# Fitting an antibody to Immunity protein 8

The surface covered by our antibody ran across the loops and strands of Immunity protein 8, from Gammaproteobacteria, and onto a helix. It offered aromatic rings to pack against, acidic side chains to pair with, and backbone open to hydrogen bonding.

The target sequence was: MKAILKELSSDFYDLDNYYPDNECFSLSLLLRIGTEDSNSADNFDLFVCSPKWISENVWEPRIFRHTLITREYNINEIKKVINSYIAKCDGNSWLEIAGKLSCYFAWEYENYHF

The starting antibody Fv was: VH: QVQLVQSGAEVKKPGSSVKVSCKASGGSINNYLISWVRQAPGQGLEWMGWIYHEARSTNYAQKFQGRVIITADESSNTAYMELNSLKSEDTAVYYCAKSEYEFDYDTMAWIMLPLDIWGQGTMVTVSS VL: DIVLTQTPLSLPVSLGDQASISCRSSQSHRDSRSRSYYHWYLQKPGQSPKLLIYKASNRFSGVPDRFSGSGSGTDFTLKISRVEAEDLGVYFCSQSIRRLPITFGAGTKLELK

The predicted pose of the binder on its target:
Amino acid sequence: MKAILKELSSDFYDLDNYYPDNECFSLSLLLRIGTEDSNSADNFDLFVCSPKWISENVWEPRIFRHTLITREYNINEIKKVINSYIAKCDGNSWLEIAGKLSCYFAWEYENYHF
Amino acid sequence: QVQLVQSGAEVKKPGSSVKVSCKASGGSINNYLISWVRQAPGQGLEWMGWIYHEARSTNYAQKFQGRVIITADESSNTAYMELNSLKSEDTAVYYCAKSEYEFDYDTMAWIMLPLDIWGQGTMVTVSS
Amino acid sequence: DIVLTQTPLSLPVSLGDQASISCRSSQSHRDSRSRSYYHWYLQKPGQSPKLLIYKASNRFSGVPDRFSGSGSGTDFTLKISRVEAEDLGVYFCSQSIRRLPITFGAGTKLELK
Repeated sequence: MKAILKELSSDFYDLDNYYPDNECFSLSLLLRIGTEDSNSADNFDLFVCSPKWISENVWEPRIFRHTLITREYNINEIKKVINSYIAKCDGNSWLEIAGKLSCYFAWEYENYHF
Repeated sequence: QVQLVQSGAEVKKPGSSVKVSCKASGGSINNYLISWVRQAPGQGLEWMGWIYHEARSTNYAQKFQGRVIITADESSNTAYMELNSLKSEDTAVYYCAKSEYEFDYDTMAWIMLPLDIWGQGTMVTVSS
Repeated sequence: DIVLTQTPLSLPVSLGDQASISCRSSQSHRDSRSRSYYHWYLQKPGQSPKLLIYKASNRFSGVPDRFSGSGSGTDFTLKISRVEAEDLGVYFCSQSIRRLPITFGAGTKLELK
């Protein structure tokens, strides 16, 4: 059983028509991820930022989870990296796959008891 | 320091349109999410949509999709809400209000902050 | 859309009383950090709404410390430790969850007995 990215979007940006074009940026991405054989998908969040954004905005020590760091904004390269990590997350059930995905992407049910 | 000043009250006939303005001072409208919220007499608050002009992004409540157009003009520092095909049920006070898009360390996400500055409101009356 | 249910809809008080207003969200599944999306507003007669509490528990600038907010998940509470005359009006809870329409509770009218 394998996971695939079904949709990638931003809460406040139209990724098809607008994106940051400098080296100091950050944004939140919504990933809809599910299995190849189903139309269902769960929501996962990914924070994307540049080293320059971290340098300018993060003055206190912090542990970052579920974060993609890239020097330049390129949505196609970001998608490529996302898909490479999703491809590593296989299993015998969706819960097993989602558990592996949650190492990289913030799963909407991370703390939920099923 | 940031203030939002709206255009004056309007009386309209059913089937016509209204365009309410919301001028910002003490900050650039391009940097804000500007929401439009209405309140019918004696009723609660109803969100209509927002514009985030910097990101070229709008979002409309489904109830108003196709009837509302929210725009902004950076040169005049003014946002606008146009509501078409007016009905008597559209009689309300129309507010503009701003929020900001902020990174929230608790959620590790960019979120919309609450509506912290509100315009004074514009009464729109729709009557025959 | 998220429905916010406020209780009570009317809250008669005497000055100096403690007041408590509840807001419950109809959300079916969620971001694990829901607190960041819930806020409280006060609208006095003839005025625009004013922000009181944001992200469930943070007082906005200039809001007296007799106001406090709490809650998580789907249940949120606003408390006033000692009601004063300037606190009378209609209180709205609100949510600004990502990708969803902004919604408001129906309001709770805080009024003198």

Every structure here was computed, and every verdict on binding came from a prediction about the interface, not from a measurement. Antibody residues are marked VH or VL and numbered sequentially along each chain; unmarked residues are the target's.

At the outset, VH Leu33, Trp50, Tyr52, Tyr101 and Met112 surrounded the target's Phe12. CDR-H3 also reached Phe47, Trp53 and Phe64, while CDR-L3 arginines met Asp11 and Asp45. At each step, a script made one or more swaps in the template, meaning the best design so far.

## CDR-H2 and the Phe12 loop

Step 1 put glycine in place of VH Ala55, which had rested against Tyr13. Predicted binding was greatly improved, and this design became the template. The glycine made a backbone-to-backbone hydrogen bond with Asp14, while VH Tyr52 gained contact with Tyr13 and VH Ser57 with Phe12. Having no side chain probably let CDR-H2 settle closer to the target loop.

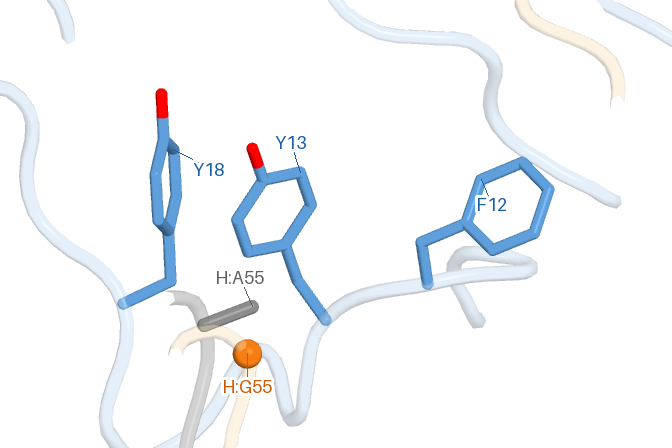
Glycine in place of VH Ala55 near Phe12, Tyr13 and Tyr18, with the old residue gray, the new one orange and the target's residues blue. In every panel, a dashed line is a polar contact in that particular model; the text counts only contacts that most of the models share.

Step 2 tried serine in place of VH Gly55, the backbone partner of Asp14. The variant was predicted to bind more weakly, so glycine stayed. Serine bonded to the Phe12 backbone instead and touched Tyr13, but VH Ser57, Trp110 and Met112 all came away from Phe12. Even a small side chain seemed to disturb the fit.

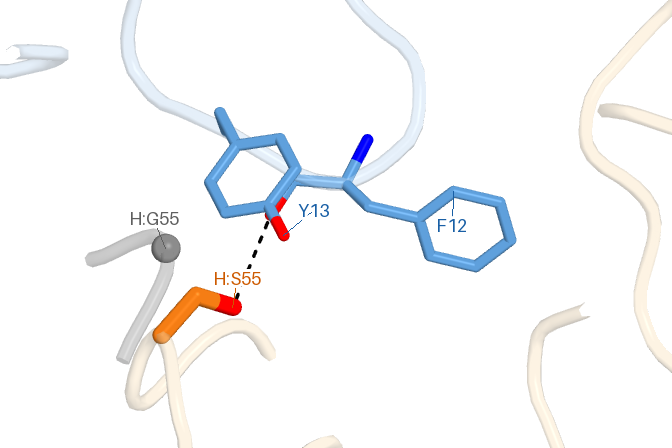
Serine in place of VH Gly55, beside Phe12 and Tyr13.

## The strands and their acidic edge

Step 3 combined histidine in place of VH Leu33, isoleucine in place of VH Met108 and lysine in place of VL Arg99. The leucine had touched Phe12 and the methionine Phe64; the arginine had lain against Leu30 and paired with Asp11 and Asp45. This set underperformed badly in silico and was dropped. The antibody shifted and lost its Asp14 bond. Although isoleucine reached Phe47 and Phe64, histidine only grazed Phe12 and lysine formed no salt bridges. Either loss could have mattered.

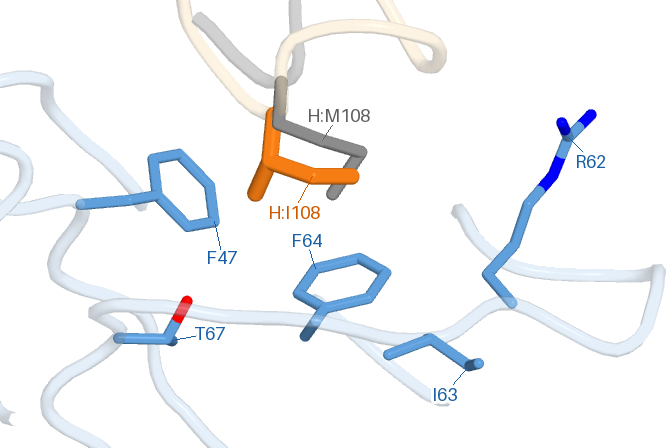
Isoleucine in place of VH Met108, among Phe47, Arg62, Phe64 and Thr67.

Step 4 introduced glutamate in place of VH Trp110, which had contacted Phe12 and Leu27 and hydrogen-bonded to Ser26 and Ser28. Predicted binding was essentially unchanged, and the template kept tryptophan. Glutamate still touched Phe12 and bonded to Ser28, suggesting that this partly polar strand did not require a large ring.

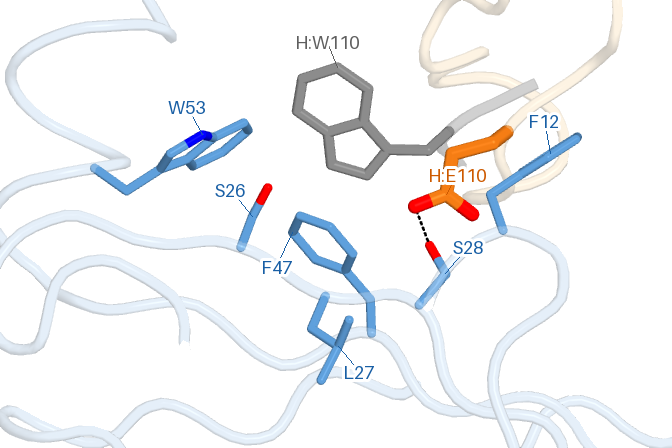
Glutamate in place of VH Trp110, with Phe12, Ser26, Leu27 and Ser28.

Step 5 paired arginine in place of VH Leu33 with isoleucine in place of VL Arg98. The old residues had met Phe12 and formed a salt bridge with Asp45, respectively. The pair was predicted to be severely damaging and was discarded. The antibody could not be placed reliably, so there were no contacts to interpret. Adding charge beside a hydrophobic ring while removing it beside an acid was a plausible cause.

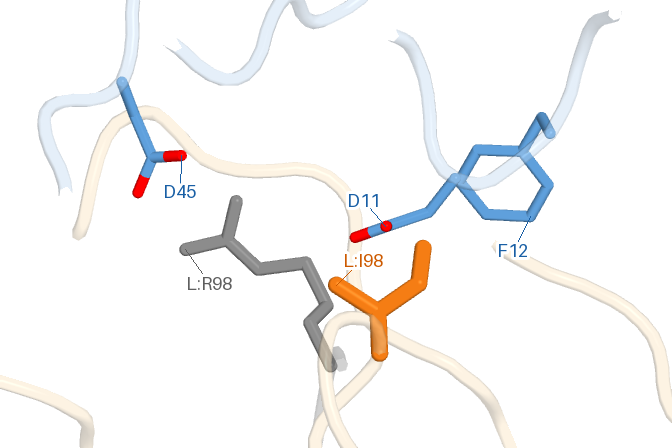
Isoleucine in place of VL Arg98, near Asp11, Phe12 and Asp45.

## The tip of CDR-H3

Step 6 put leucine in place of VH Tyr105, which had leaned on Arg62 and hydrogen-bonded to the Asn57 backbone. Predicted binding was reduced, and tyrosine remained. Leucine preserved the packing and a backbone bond with Arg62 but lost Asn57, and other CDR-H3 contacts with Phe12, Tyr13 and Ser28 disappeared. A flat ring against the arginine may have steadied the whole loop.

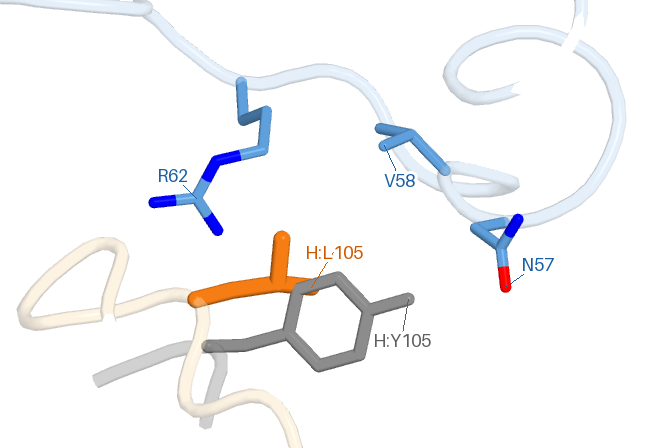
Leucine in place of VH Tyr105, beside Asn57, Val58 and Arg62.

Step 7 brought leucine in place of VH Phe103, which had touched Phe47 and Trp53, and leucine in place of VL Arg30, which had touched the target's Glu110. The swaps were predicted to be tolerated, without a gain, and neither was kept. VH Leu103 held both aromatic partners, whereas VL Leu30 found no lasting contact. An aliphatic side chain apparently sufficed against those rings.

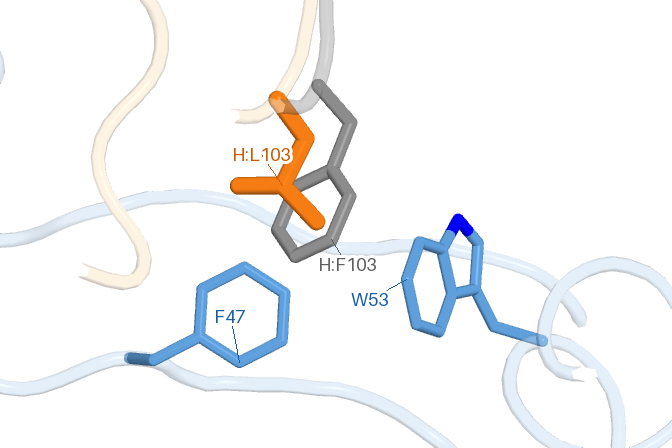
Leucine in place of VH Phe103, with Phe47 and Trp53.

## The pocket around Phe12

Step 8 tested arginine in place of VH Gly55, which had bonded to Asp14, alongside serine in place of VH Ala109, which had only brushed Ser28. This design was predicted to bind much more weakly and was set aside. Serine remained peripheral. Arginine kept the Asp14 bond and spread over Phe12, Tyr13 and Tyr18, but VH Tyr52 and VH Tyr101 lost Tyr13. Its bulk may have displaced them, though the swaps were not tested separately.

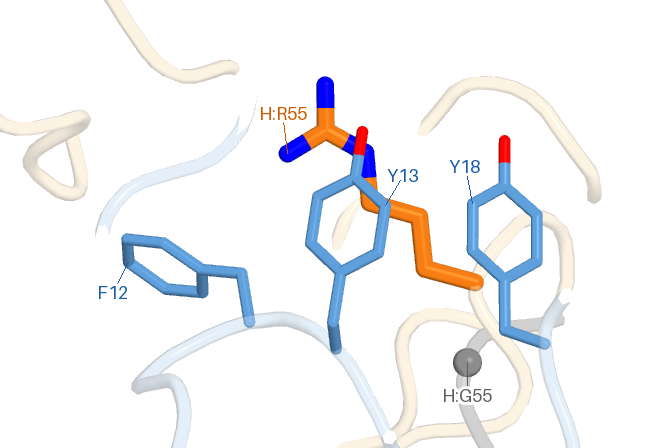
Arginine in place of VH Gly55, near Phe12, Tyr13 and Tyr18.

Step 9 used valine in place of VH Met112, a neighbor of Phe12. It underperformed in silico, leaving the template as it was. Valine still reached Phe12, but packing was lost between VH Tyr101 and Tyr13 and between VL Arg99 and Asp11. The longer, flexible methionine probably fitted this space better than a short, branched residue.

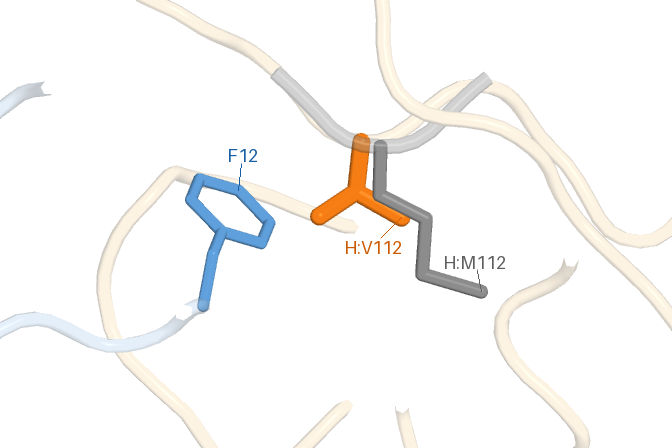
Valine in place of VH Met112, beside Phe12.

Step 10 put threonine in place of VH Tyr52, which had spanned Phe12 and Tyr13, and glutamine in place of VH Ile111, which had scarcely reached Phe12. Predicted binding was sharply reduced, and both swaps were dropped. Threonine touched only Tyr13, and glutamine stayed marginal. The Asp14 bond vanished, as did the contacts of VH Leu33 and VH Ser57 with Phe12. Removing the ring may have opened the pocket, although glutamine could have contributed.

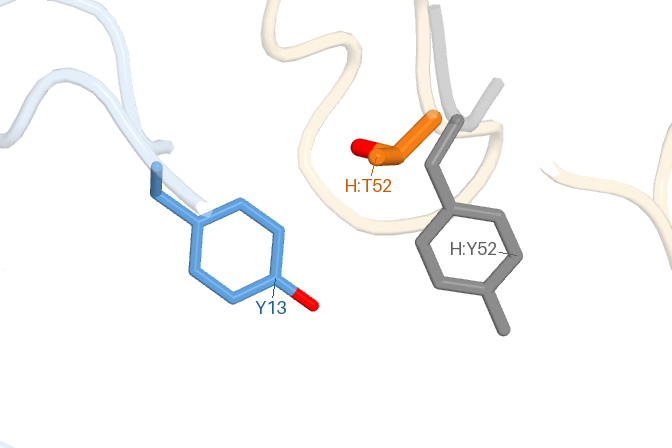
Threonine in place of VH Tyr52 near Tyr13, with the old binder laid onto the new pose.

Step 11 tried tyrosine in place of VH Leu33, another part of the lining around Phe12. The swap was predicted to be highly damaging, so leucine stayed. Tyrosine itself touched Phe12, but VH Trp50 and VH Ser57 no longer did. The larger, more polar side chain likely disrupted a snug hydrophobic fit.

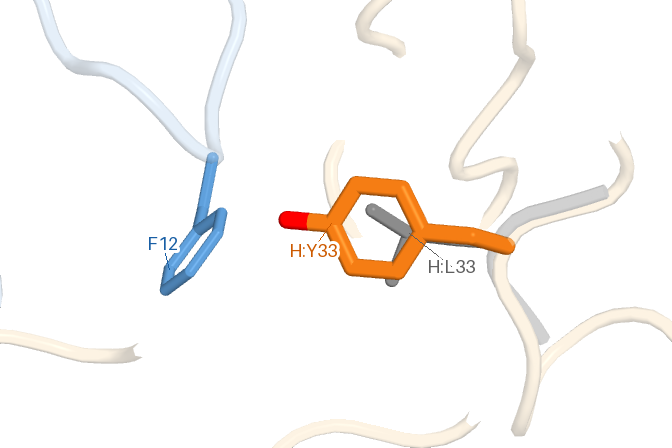
Tyrosine in place of VH Leu33, next to Phe12.

## CDR-H3 and its neighboring loops

Step 12 returned to glutamate in place of VH Trp110, now with tyrosine in place of VL Arg33. The tryptophan had contacted Phe12 and the strand from Ser26 to Ser28; the arginine had no consistent partner. The pair outperformed the template in silico and replaced it. Glutamate lay against Phe12 and Phe47 and bonded to Ser26 and Ser28, while VH Tyr105 gained Val58. Since glutamate alone had been neutral, the comparison pointed to VL Tyr33, at least in this combination. That tyrosine made no stable contact with the target, so its role remained unexplained.

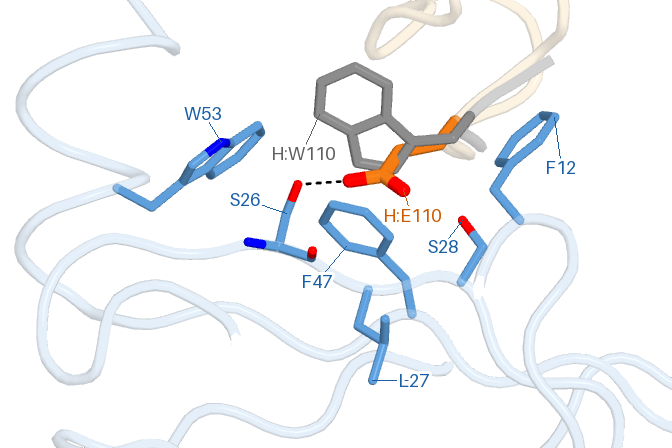
Glutamate in place of VH Trp110, among Phe12, Ser26, Ser28 and Phe47.

Step 13 combined arginine in place of VH Glu54, isoleucine in place of VH Tyr101 and leucine in place of VH Phe103. The glutamate had skimmed Tyr18, the tyrosine had touched Phe12 and bonded to Tyr13, and the phenylalanine had met Phe47 and Trp53. The result was predicted to bind more tightly, and all three swaps entered the template. Arginine still only skimmed Tyr18, isoleucine kept Phe12, and leucine kept both rings. Nearby, VH Tyr105 gained Phe64 and VH Met108 gained Phe47. Smaller hydrophobic residues may have let CDR-H3 repack, but no single swap could be credited.

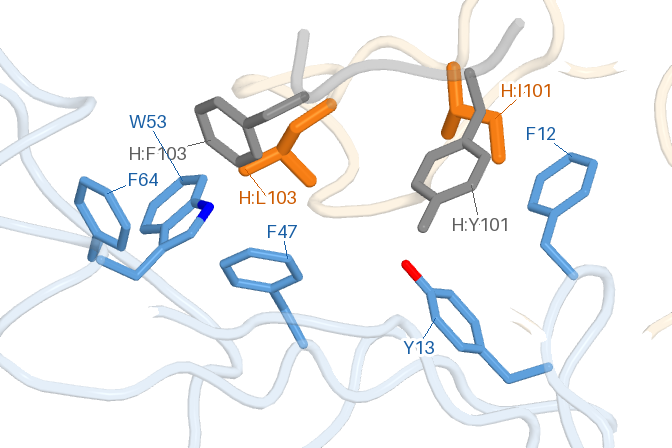
Leucine in place of VH Phe103 and isoleucine in place of VH Tyr101, with Phe12, Tyr13, Phe47, Trp53 and Phe64.

Step 14 introduced glutamine in place of VH Leu33 and phenylalanine in place of VH Ile101, both of which had pressed against Phe12. In silico, the design underperformed by a wide margin, and it was not kept. Phenylalanine reached Phe12 and Tyr13, but glutamine had no regular partner, and the antibody moved, losing the Asp14 bond. A polar amide in the pocket was the likelier cause, given the earlier results at VH position 33, though it was not isolated.

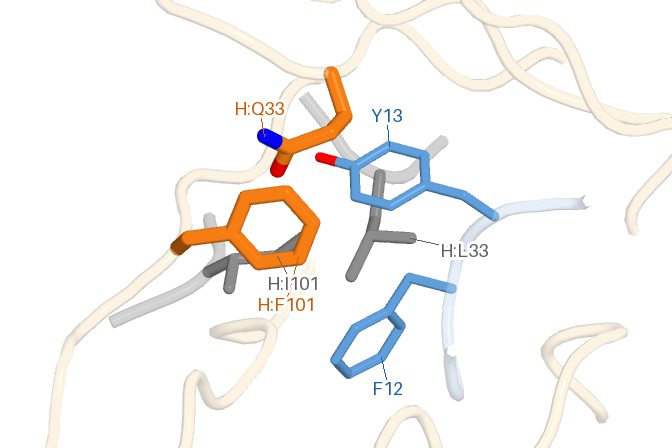
Phenylalanine in place of VH Ile101 and glutamine in place of VH Leu33, near Phe12 and Tyr13.

Step 15 put phenylalanine in place of VH Tyr105, which by then rested on Arg62 and Phe64. Predicted binding was about the same, and the template retained tyrosine. Phenylalanine kept both contacts. Together with the earlier leucine swap, this suggested that the ring mattered more than its hydroxyl.

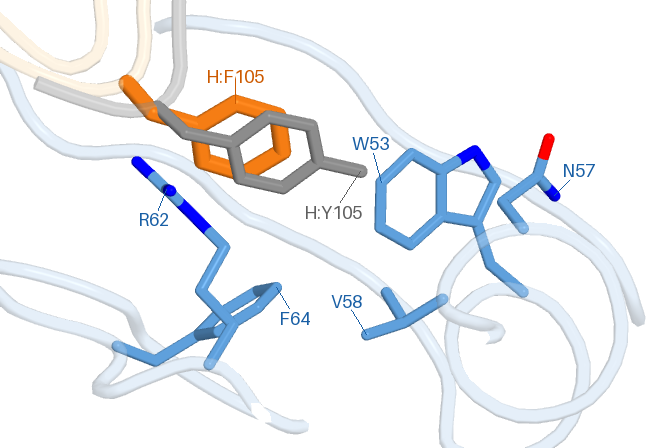
Phenylalanine in place of VH Tyr105, with Trp53, Asn57, Arg62 and Phe64.

## The whole interface

The best design came from step 13 and was predicted to bind far more tightly than the start, with a confidently modelled interface. It carried forward VH Arg54, Gly55, Ile101, Leu103 and Glu110, together with VL Tyr33.

Its sequence was: VH: QVQLVQSGAEVKKPGSSVKVSCKASGGSINNYLISWVRQAPGQGLEWMGWIYHRGRSTNYAQKFQGRVIITADESSNTAYMELNSLKSEDTAVYYCAKSEIELDYDTMAEIMLPLDIWGQGTMVTVSS VL: DIVLTQTPLSLPVSLGDQASISCRSSQSHRDSYSRSYYHWYLQKPGQSPKLLIYKASNRFSGVPDRFSGSGSGTDFTLKISRVEAEDLGVYFCSQSIRRLPITFGAGTKLELK

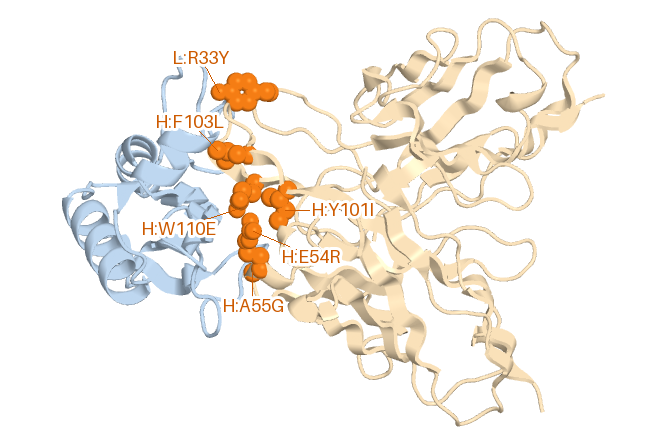
The whole final complex, with the target pale blue, the binder pale orange and side chains that differ from the start as orange spheres.

So what did this target want from a binder? Above all, the predictions favored a close hydrophobic enclosure for Phe12, built from aliphatic VH Leu33 and VH Ile101, aromatic VH Trp50 and VH Tyr52, and flexible VH Met112. Beside it, they favored glycine at VH 55, lying backbone to backbone with Asp14.

Farther along, the favored design set hydrophobic VH Leu103 and VH Met108 against the patch formed by Phe47, Trp53 and Phe64, and an aromatic ring at VH 105 against Arg62. VH 110 accepted tryptophan or glutamate, both able to hydrogen-bond with the strand. VL Arg98 and VL Arg99 complemented Asp11 and Asp45, although neither was tested alone.

The predictions argued against a side chain at VH 55, bulky or polar replacements at VH 33, valine at VH 112 and loss of the ring at VH 105. Less certainly, because those swaps came with others, they also argued against giving up VH Tyr52 or either CDR-L3 arginine.